Sequential substitution of an antibody Fv against desulfoferrodoxin

The target is desulfoferrodoxin from Sporomusaceae, an iron protein of the superoxide reductase family; the chain shown may be one domain of it.

Target sequence: MNFYQCEDCGNIAGLITDNGGKLTCCDKQMAKLEANVMEGSKEKHIPVAVKEDDMLKVSVGASPHKMLPEHYTYWVAVTTEDRDEFVYLKPGMVPEATFPYLGKGTVYAYCNVHGLWKSEI
Starting antibody Fv, heavy chain then light chain: VH: EVQLVESGGGLVQPGGSLRLSCAASGFNVEYYYIHWVRQAPGKGLEWVAYIHPNEGLTSYADSVKGRFTISADTSKNTAYLQMNSLRAEDTAVYYCARTAPPPGTEDNPIPLNTLAYWGQGTLVTVSS VL: DIQMTQSPSSLSASVGDRVTITCRASQSIDDELAWYQQKPGKAPKLLIYSASRLLSGVPSRFSGSRSGTDFTLTISSLQPEDFATYYCQQSEDLPWTFGQGTKVEIK

This is the structural model for those sequences.
């Protein structure tokens, strides 16, 4: 799944069907988010996924990410061939999420300060 | 072009009140962290407060909690710092500053918690 | 609160000199450190973010580095426009705190 963000308002859009058209928000072309390219501790940002029975347990990251009002993991997503699932987090929560294990895919985590991060499952 | 213009500084007696304005242009104040940072004459920089209008978030340094209130009027694209019960140690140049935009790419790698844009400041003098 | 101890408080240097300013955090702040330049009567200007990343448009003679909780700003060959006061600032945890500043003066 491709994610895009508005530099003016911070809106994030994920394209369900992506035909390569131009996305705009706030009268500007949205920036395509790139995972794993920002400065920051990879240990705290790259999501770690562990299969337990029929569940996928995701931690953000190997060392727990901050969960402060001004700096936290906004959401965790798992994308597979058939399904995409999002878990939204709030400040003060543990930076973790649980999903059904549905096979191969990509796990994403978004930090408001350091952007998009991913790992493969 | 991003610009921040502070106003409302002046001379005030101890125990008095003053409201500072931070008029923003080139971006929508509703969606950004706006910070106030102050500098006493001949001294260093001290963080005072922030607001994020859309998230409804504020935070204050302990030295000003209960006396200062940060707010925003998004229709005027302006942030405010209401300063009550002023003390001599509040004498400073007050700067407003905006963070970097939301990070997204290698071409825009600046973390959001970076104070990238500053106004020129407004002087507050608290003396008898 | 995280204390930022900056040294020296002032220094005198000549054009062309290599200048080094240090800043120590009282606890781990990862890379959450910025360097600012301030000239008299002006607002601070961001030079370096994330400890070592040079802001676009800042001359390449400026560089930043980190070793644990010790951070360094280096000016490789001092220019006349570099005579100013420099501040480090941590953004790891609120309240955000600044070093006390280093004034770089003409010798």
């Amino acid at each position: 799944m491709n994610f895009y963000q508005c530099e003016d308002c911070g809106n994030i859009a994920g394209l369900i069907t992506d035909n390569g058209g131009k996305l705009t928000c706030c009268d500007k072309q949205m920036a395509k988010l790139e995972a794993n390219v920002m400065e920051g501790s990879k240990e705290k940002h790259i999501p770690v996924a562990v299969k337990e029975d029929d569940m996928l347990k995701v931690s953000v990251g190997a060392s727990p990410h901050k969960m402060l009002p001004e700096h936290y993991t906004y959401w965790v997503a798992v994308t597979t061939e058939d399904r995409d699932e999002f878990v939204y987090l709030k400040p003060g929560m543990v930076p973790e999420a649980t999903f059904p294990y549905l096979g191969k895919g990509t796990v994403y985590a978004y930090c408001n300060v350091h952007g998009l991060w991913k790992s493969e499952i | 072009e991003v610009q921040l213009v502070e106003s409302g500084g002046g001379l005030v007696q101890p125990g008095g009140s003053l409201r500072l304005s931070c008029a923003a242009s080139g971006f929508n104040v509703e969606y950004y962290y706006i910070h106030w940072v102050r500098q006493a004459p001949g001294k260093g920089l001290e963080w005072v407060a922030y607001i994020h209008p859309n998230e409804g978030l504020t935070s204050y340094a302990d030295s000003v909690k209960g006396r200062f209130t940060i707010s925003a009027d998004t229709s005027k694209n302006t942030a405010y710092l209401q300063m009550n019960s002023l003390r001599a140690e509040d004498t400073a140049v007050y700067y407003c500053a905006r963070t970097a935009p939301p990070p997204g790419t290698e071409d825009n790698p600046i973390p959001l918690n970076t104070l990238a844009y500053w106004g020129q400041g407004t002087l507050v003098t608290v003396s008898s | 609160d995280i204390q930022m101890t900056q040294s020296p408080s002032s220094l005198s240097a000549s054009v062309g000199d290599r200048v080094t300013i240090t800043c120590r955090a009282s606890q781990s702040i990862d890379d959450e450190l910025a360097w600012y330049q301030q000239k008299p009567g002006k607002a601070p200007k961001l030079l370096i973010y994330s400890a070592s990343r040079l802001l676009s448009g800042v001359p390449s003679r400026f560089s930043g580095s980190r070793s644990g909780t010790d951070f360094t700003l280096t000016i490789s060959s001092l220019q006349p426009e570099d005579f100013a006061t420099y501040y480090c600032q941590q953004s790891e945890d609120l309240p955000w705190t600044f070093g006390q500043g280093t004034k770089v003066e003409i010798k």

Residues are numbered sequentially along each chain, not by an antibody scheme. Every structure described is a model, and every verdict on binding derives from a computed prediction, not a measurement.

The site is polar and charged. On the target, Gln5 to Cys9, Ala31 to Glu34 and Asn112 to Gly115 face the heavy chain, chiefly CDR-H3. Pro69 and Glu70 meet heavy-chain Tyr33, Tyr50 and Leu57, and light-chain Leu94. The light chain also pairs charges with the target: Asp30 with Lys44, Arg53 with Glu39, and Glu92 with Lys66. The starting design serves as the first current lead.

1. Trial 1 combines heavy-chain tyrosine 31 to phenylalanine, in CDR-H1, with heavy-chain proline 103 to serine, in CDR-H3. Tyr31 rests on target Cys9, and Pro103 covers target Met38, Val113 and His114. The double variant, set against the current lead, is predicted to be a weaker binder, so the lead stands. Phe31 keeps Cys9, while Ser103 turns to target Gln5 and hydrogen-bonds Glu7. A likely reason is that small, polar serine gives up proline's nonpolar cover.

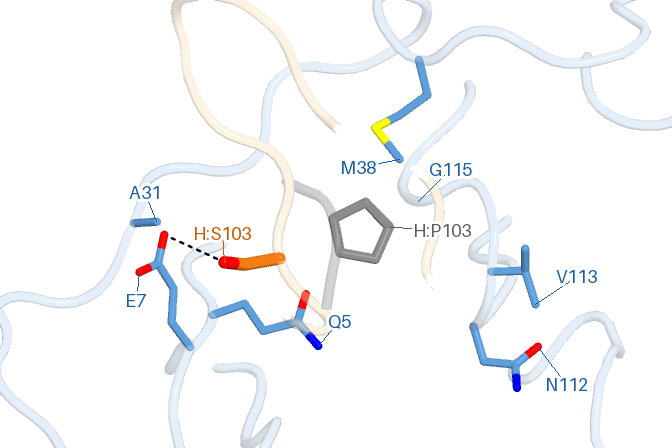
Close-up of heavy-chain proline 103 to serine, with the old side chain gray, the new one orange, and target residues including Gln5, Glu7, Met38 and Val113 blue. Here and below, any dashes link polar atoms that lie close in one sampled model; the description keeps to bonds found in a majority of the models.

2. Trial 2 combines heavy-chain tyrosine 31 to threonine with light-chain aspartate 30 to serine, in CDR-L1. Tyr31 contacts target Cys9; Asp30 forms a salt bridge with target Lys44. The outcome is a binder likely looser than the current lead, which is retained. Thr31 still meets Cys9 and hydrogen-bonds the backbone of Asp8, but Ser30 makes only marginal contact with Ser41. The lost charge pair with Lys44 may explain the result.

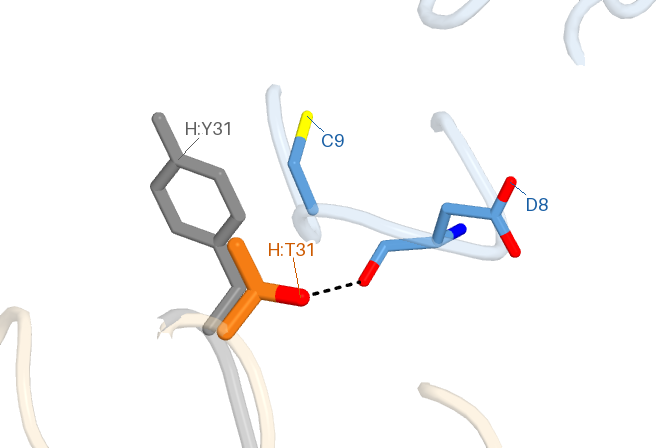
Close-up of heavy-chain tyrosine 31 to threonine, beside target Asp8 and Cys9.

3. Trial 3 combines heavy-chain leucine 57 to tyrosine, in CDR-H2, with heavy-chain proline 101 to leucine, in CDR-H3. Leu57 sits against target Pro69, and Pro101 has only slight contact with target Glu7. Predicted affinity after the two substitutions stands below that of the current lead, which is unchanged. Yet Tyr57 reaches both Pro69 and Pro91, and Leu101 now packs against Glu7. Neighboring Pro102 loses Glu7 and Thr105 loses Glu34, but the contacts do not clearly explain the result.

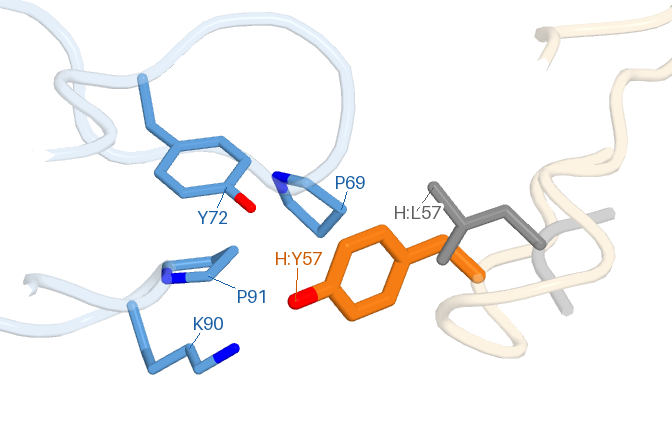
Close-up of heavy-chain leucine 57 to tyrosine, with target Pro69, Tyr72, Lys90 and Pro91.

4. Trial 4 combines heavy-chain tyrosine 32 to phenylalanine, in CDR-H1, with light-chain aspartate 31 to glutamine, in CDR-L1. Tyr32 hydrogen-bonds the backbone of target Glu7; Asp31 has no steady target contact. The prediction classifies the pair as affinity-enhancing, and the variant becomes the current lead. Phe32 gives up the hydrogen bond and lies against target Asp8, while Gln31 settles on Glu39 and Gly40. Plausibly, neutral glutamine suits the neighborhood of acidic Glu39 better than aspartate does.

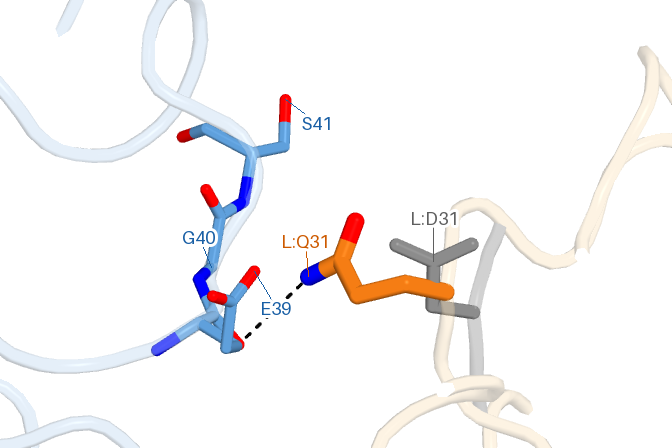
Close-up of light-chain aspartate 31 to glutamine, near target Glu39, Gly40 and Ser41.

5. Trial 5 combines heavy-chain glycine 104 to phenylalanine, in CDR-H3, with light-chain aspartate 93 to isoleucine, in CDR-L3. Gly104 shares a backbone-to-backbone hydrogen bond with target Glu34, and Asp93 forms a salt bridge with target Lys66. Evaluated for its effect on binding, the pair receives a predicted call of neutral, and the current lead is kept. Phe104 preserves the backbone bond and adds contact with Gln5, Glu7, Ala31 and Leu33; Ile93 loses the salt bridge. Perhaps the new nonpolar surface offsets the lost charge pair.

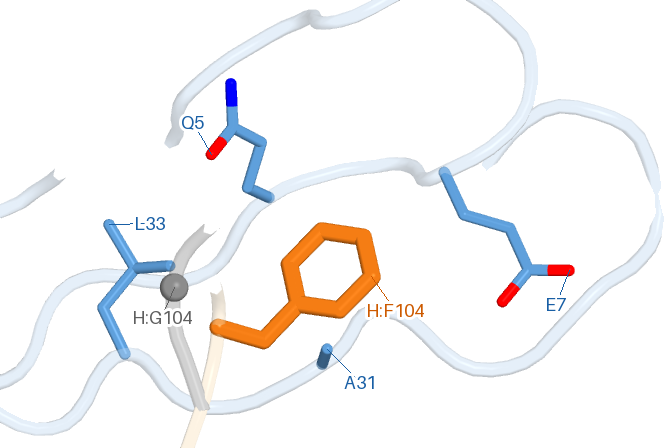
Close-up of heavy-chain glycine 104 to phenylalanine, with target Gln5, Glu7, Ala31 and Leu33.

6. Trial 6 combines heavy-chain tyrosine 31 to valine with light-chain aspartate 30 to tyrosine. Tyr31 lies on target Cys9; Asp30 pairs with target Lys44, though the like-charged Glu43 is also close. Set against the current lead, this variant is predicted to be a weaker binder, and the lead holds. Val31 keeps Cys9, and Tyr30 still covers Lys44 but cannot form a salt bridge with it. That missing charge is a reasonable explanation, although the change at 31 may contribute.

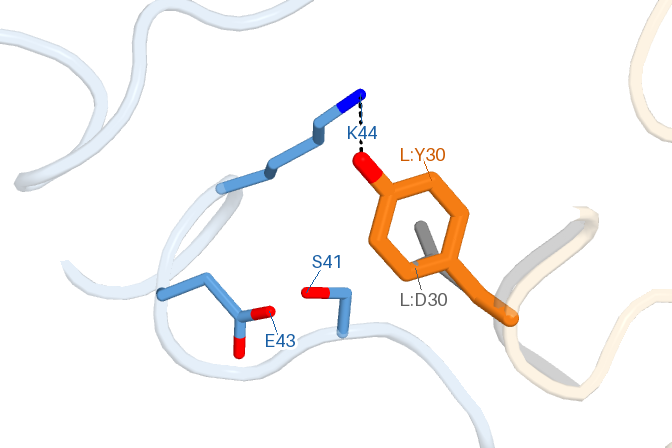
Close-up of light-chain aspartate 30 to tyrosine, with target Ser41, Glu43 and Lys44.

7. Trial 7 combines heavy-chain glycine 56 to aspartate, in CDR-H2, with heavy-chain aspartate 107 to asparagine, in CDR-H3. Neither original residue has a steady target contact. The outcome is a binder likely tighter than the current lead, whose place it takes. Asp56 remains without contact, whereas Asn107 packs against target Glu7, and Thr105 gains a hydrogen bond to the same residue. Removing a negative charge near Glu7 probably helps, though the trial does not separate the two substitutions.

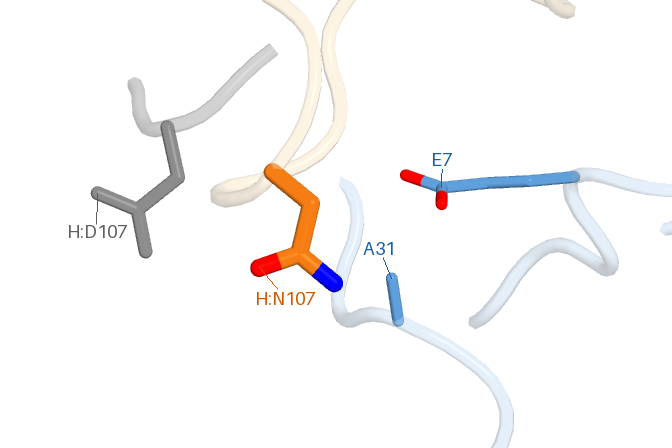
Close-up of heavy-chain aspartate 107 to asparagine, with target Glu7 and Ala31.

8. Trial 8 combines heavy-chain proline 101 to glycine with heavy-chain leucine 112 to asparagine, both in CDR-H3. Pro101 has slight contact with target Glu7; Leu112 covers target Asn112 and Val113 and shares a backbone-to-backbone hydrogen bond with Val113. Predicted affinity after the pair stands above that of the current lead, and the variant is carried forward. Gly101 touches nothing steadily, and heavy-chain Asn112 keeps only the backbone bond. Tyr33 gains a hydrogen bond to target Asn112, while Tyr50 loses one to Glu70. These mixed changes leave the improvement largely unexplained.

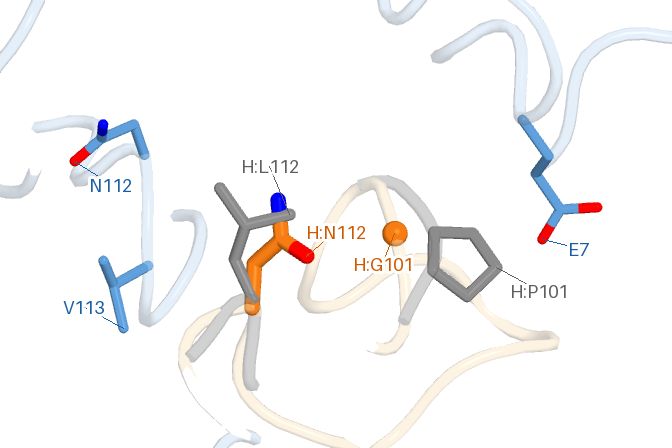
Close-up of heavy-chain leucine 112 to asparagine and proline 101 to glycine, with target Glu7, Asn112 and Val113.

9. Trial 9 combines heavy-chain threonine 105 to arginine, in CDR-H3, with heavy-chain asparagine 112 to leucine, restoring the starting residue there. Thr105 touches target Gln5, Glu7 and Ala31 and hydrogen-bonds Glu7; Asn112 has its backbone bond to Val113. The prediction classifies the pair as affinity-reducing, so the current lead remains. Arg105 gains a salt bridge with Glu7 but loses Gln5, and Leu112 regains its packing. Tyr33 loses its hydrogen bond to target Asn112, which may count against the variant despite the new charge pair.

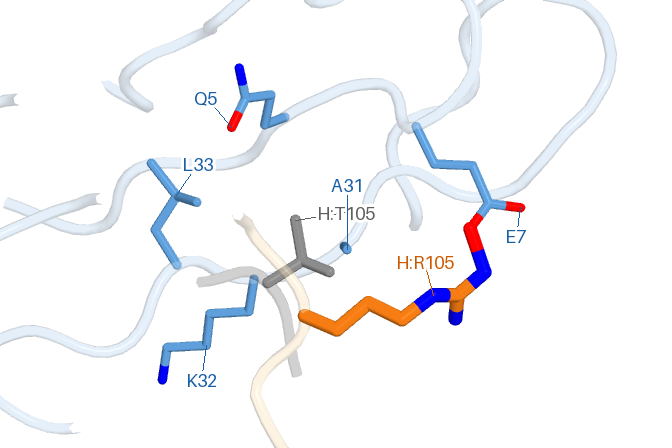
Close-up of heavy-chain threonine 105 to arginine, with target Gln5, Glu7, Ala31, Lys32 and Leu33.

10. Trial 10 combines heavy-chain asparagine 113 to lysine, at the end of CDR-H3, with light-chain glutamine 31 to leucine. Asn113 packs on target Val113, and Gln31 on target Gly40. Evaluated for its effect on binding, the pair receives a predicted call of unfavorable, and the current lead stays. Lys113 adds contact with His71, including a hydrogen bond, but lies near Lys66; Leu31 keeps Gly40. Repulsion between the two lysines is a likely cost.

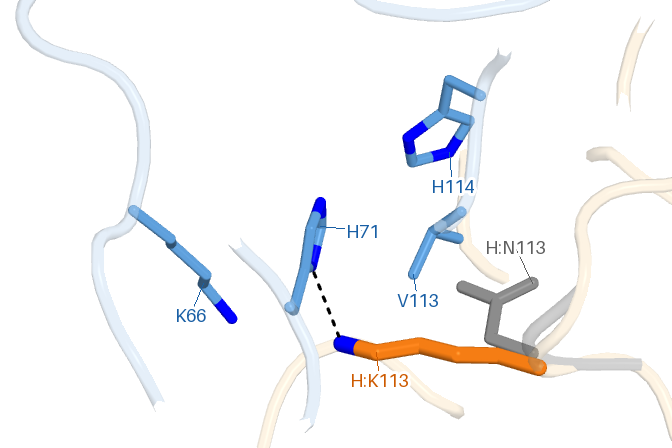
Close-up of heavy-chain asparagine 113 to lysine, with target Lys66, His71, Val113 and His114.

11. Trial 11 combines heavy-chain tyrosine 31 to leucine with heavy-chain tyrosine 50 to serine, in CDR-H2. Tyr31 now touches target Asp8 and Cys9, and Tyr50 packs against target Glu70. Against the current lead, the variant is predicted to be a far weaker binder, and nothing is carried forward. Leu31 retains only Cys9, and Ser50 has no steady contact. The loss of two aromatic side chains probably matters, though Tyr33 partly compensates by packing on Glu70.

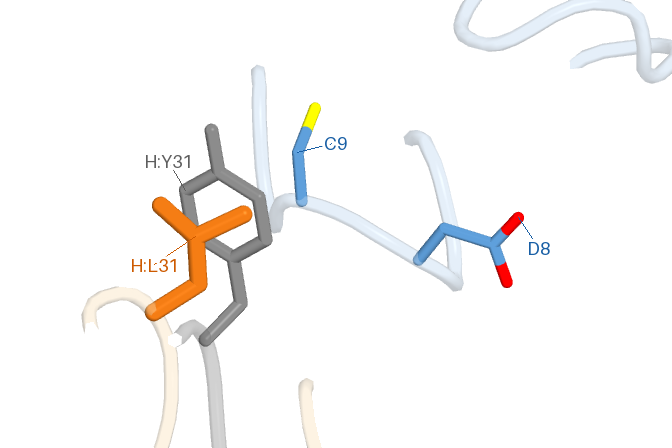
Close-up of heavy-chain tyrosine 31 to leucine, with target Asp8 and Cys9.

12. Trial 12 combines heavy-chain glutamate 106 to tyrosine, in CDR-H3, with light-chain glutamate 32 to alanine, in CDR-L1. Glu106 packs on target Ala31 and Lys32 and hydrogen-bonds the Lys32 backbone; light-chain Glu32 hydrogen-bonds target His114. The outcome is a binder likely looser than the current lead, which is retained. Tyr106 has only faint contact with Lys32, and Ala32 has none that is steady. Losing polar contacts at both positions offers a sensible explanation.

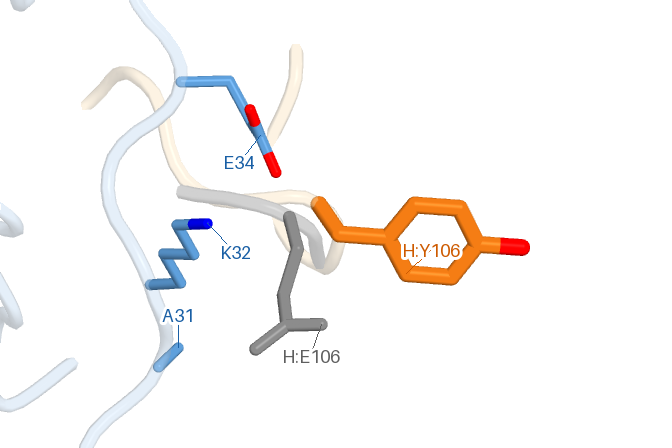
Close-up of heavy-chain glutamate 106 to tyrosine, with target Ala31, Lys32 and Glu34.

13. Trial 13 combines heavy-chain asparagine 108 to serine, in CDR-H3, with light-chain glutamine 31 to aspartate, restoring the starting residue there. Asn108 is only marginally in contact with target Glu7 and Met38, while Gln31 packs on target Gly40. Predicted affinity after the pair stands below that of the current lead, which is unchanged. Ser108 behaves much as asparagine did, but Asp31 leaves Gly40 and lies near Glu39. Repulsion between these acids is the likelier cause.

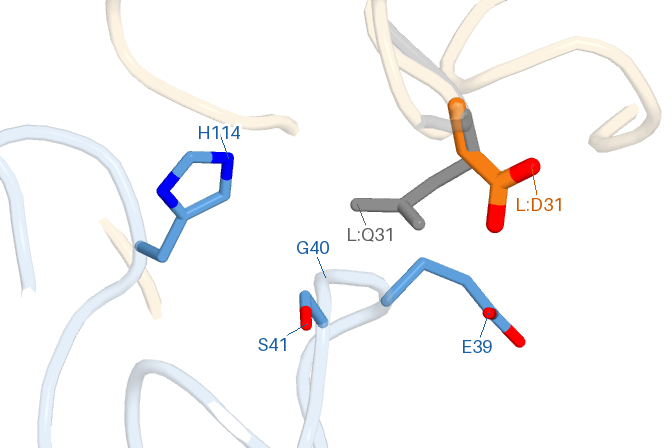
Close-up of light-chain glutamine 31 to aspartate, with target Glu39, Gly40, Ser41 and His114.

14. Trial 14 combines heavy-chain tyrosine 31 to lysine with heavy-chain threonine 105 to histidine. Tyr31 touches target Asp8 and Cys9; Thr105 contacts Gln5, Glu7 and Ala31 and hydrogen-bonds Glu7. The prediction classifies the pair as strongly affinity-reducing, and the current lead holds. Lys31 keeps Cys9 but forms no salt bridge with Asp8, and His105 loses both Gln5 and the hydrogen bond. Those losses, with the missing aromatic ring at 31, may account for the drop.

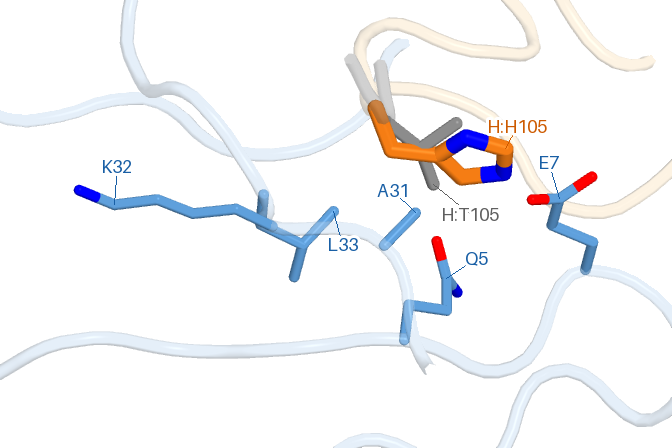
Close-up of heavy-chain threonine 105 to histidine, with target Gln5, Glu7, Ala31, Lys32 and Leu33.

15. Trial 15 combines heavy-chain leucine 57 to isoleucine, in CDR-H2, with heavy-chain proline 111 to leucine, in CDR-H3. Leu57 rests on target Pro69, and Pro111 on target Met38 and His114. Evaluated for its effect on binding, the pair receives a predicted call of strongly unfavorable, leaving the current lead in place. Ile57 still meets Pro69, while Leu111 keeps Met38 but loses His114. Asn107 also loses its hydrogen bond to Glu7. These modest changes do not fully explain so large a drop.

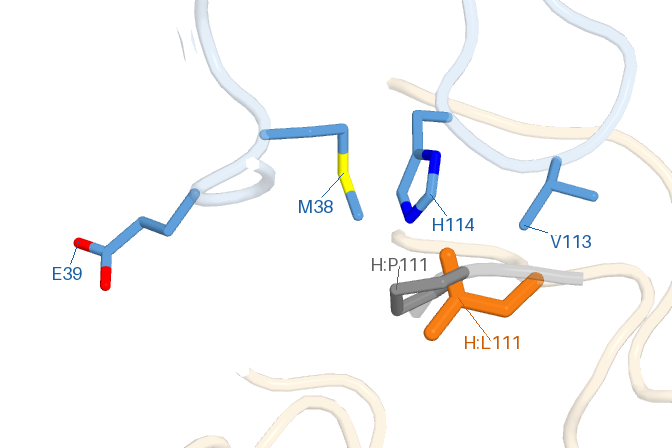
Close-up of heavy-chain proline 111 to leucine, with target Met38, Glu39, Val113 and His114.

16. Trial 16 combines heavy-chain tyrosine 33 to leucine, in CDR-H1, with heavy-chain asparagine 112 to threonine, in CDR-H3. Tyr33 hydrogen-bonds target Asn112; heavy-chain Asn112 shares its backbone bond with Val113. Set against the current lead, the variant is predicted to be a weaker binder, and the lead is kept. Leu33 has no steady contact, whereas Thr112 keeps the backbone bond and adds a hydrogen bond to the backbone of target Asn112. Leucine's inability to replace tyrosine's hydrogen bond is a plausible reason.

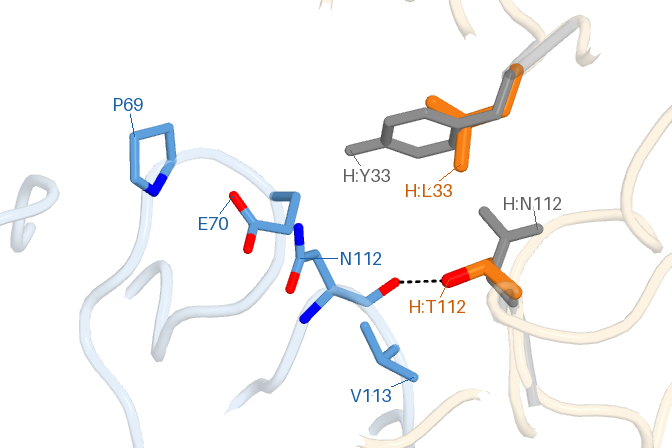
Close-up of heavy-chain asparagine 112 to threonine and tyrosine 33 to leucine, with target Pro69, Glu70, Asn112 and Val113.

The overall best is the variant from trial 8, predicted to bind far better than the starting design. It carries Phe32, Asp56, Gly101, Asn107 and Asn112 in the heavy chain and Gln31 in the light chain.

Final design, heavy chain then light chain: VH: EVQLVESGGGLVQPGGSLRLSCAASGFNVEYFYIHWVRQAPGKGLEWVAYIHPNEDLTSYADSVKGRFTISADTSKNTAYLQMNSLRAEDTAVYYCARTAGPPGTENNPIPNNTLAYWGQGTLVTVSS VL: DIQMTQSPSSLSASVGDRVTITCRASQSIDQELAWYQQKPGKAPKLLIYSASRLLSGVPSRFSGSRSGTDFTLTISSLQPEDFATYYCQQSEDLPWTFGQGTKVEIK

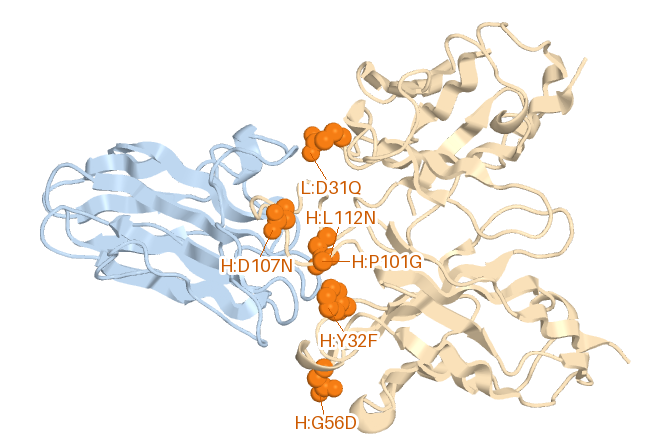
The whole final complex, with the target pale blue, the binder pale orange, and the side chains that differ from the start shown as orange spheres.

The predictions favor a binder that matches this target's charges and keeps its aromatic and proline contacts. On the light chain, acids suit the lysines: Asp30 faces Lys44, and Glu92 and Asp93 face Lys66. Arg53 answers Glu39, beside which position 31 seems to prefer neutral, polar glutamine; aspartate fares worse there in two separate pairings, and leucine does not help in its one pairing. Glu32 is best kept for His114.

On the heavy chain, tyrosine is favored at 31, against Asp8 and Cys9: phenylalanine, threonine, valine, leucine and lysine all appear in weaker variants, though always with a second substitution. Tyr33 and Tyr50 serve Asn112 and Glu70, and Leu57 serves Pro69. In CDR-H3, Pro103 and Pro111 supply nonpolar contact, Thr105 and Asn107 meet Glu7, and Glu106 holds Lys32. Asparagine is favored at 112 over leucine or threonine, again only in combination. What to avoid is added negative charge near Glu39 or Glu7, added positive charge near Lys66, and the loss of existing polar contacts. More contact alone is no guarantee, as the tyrosine at 57 and the arginine at 105 suggest.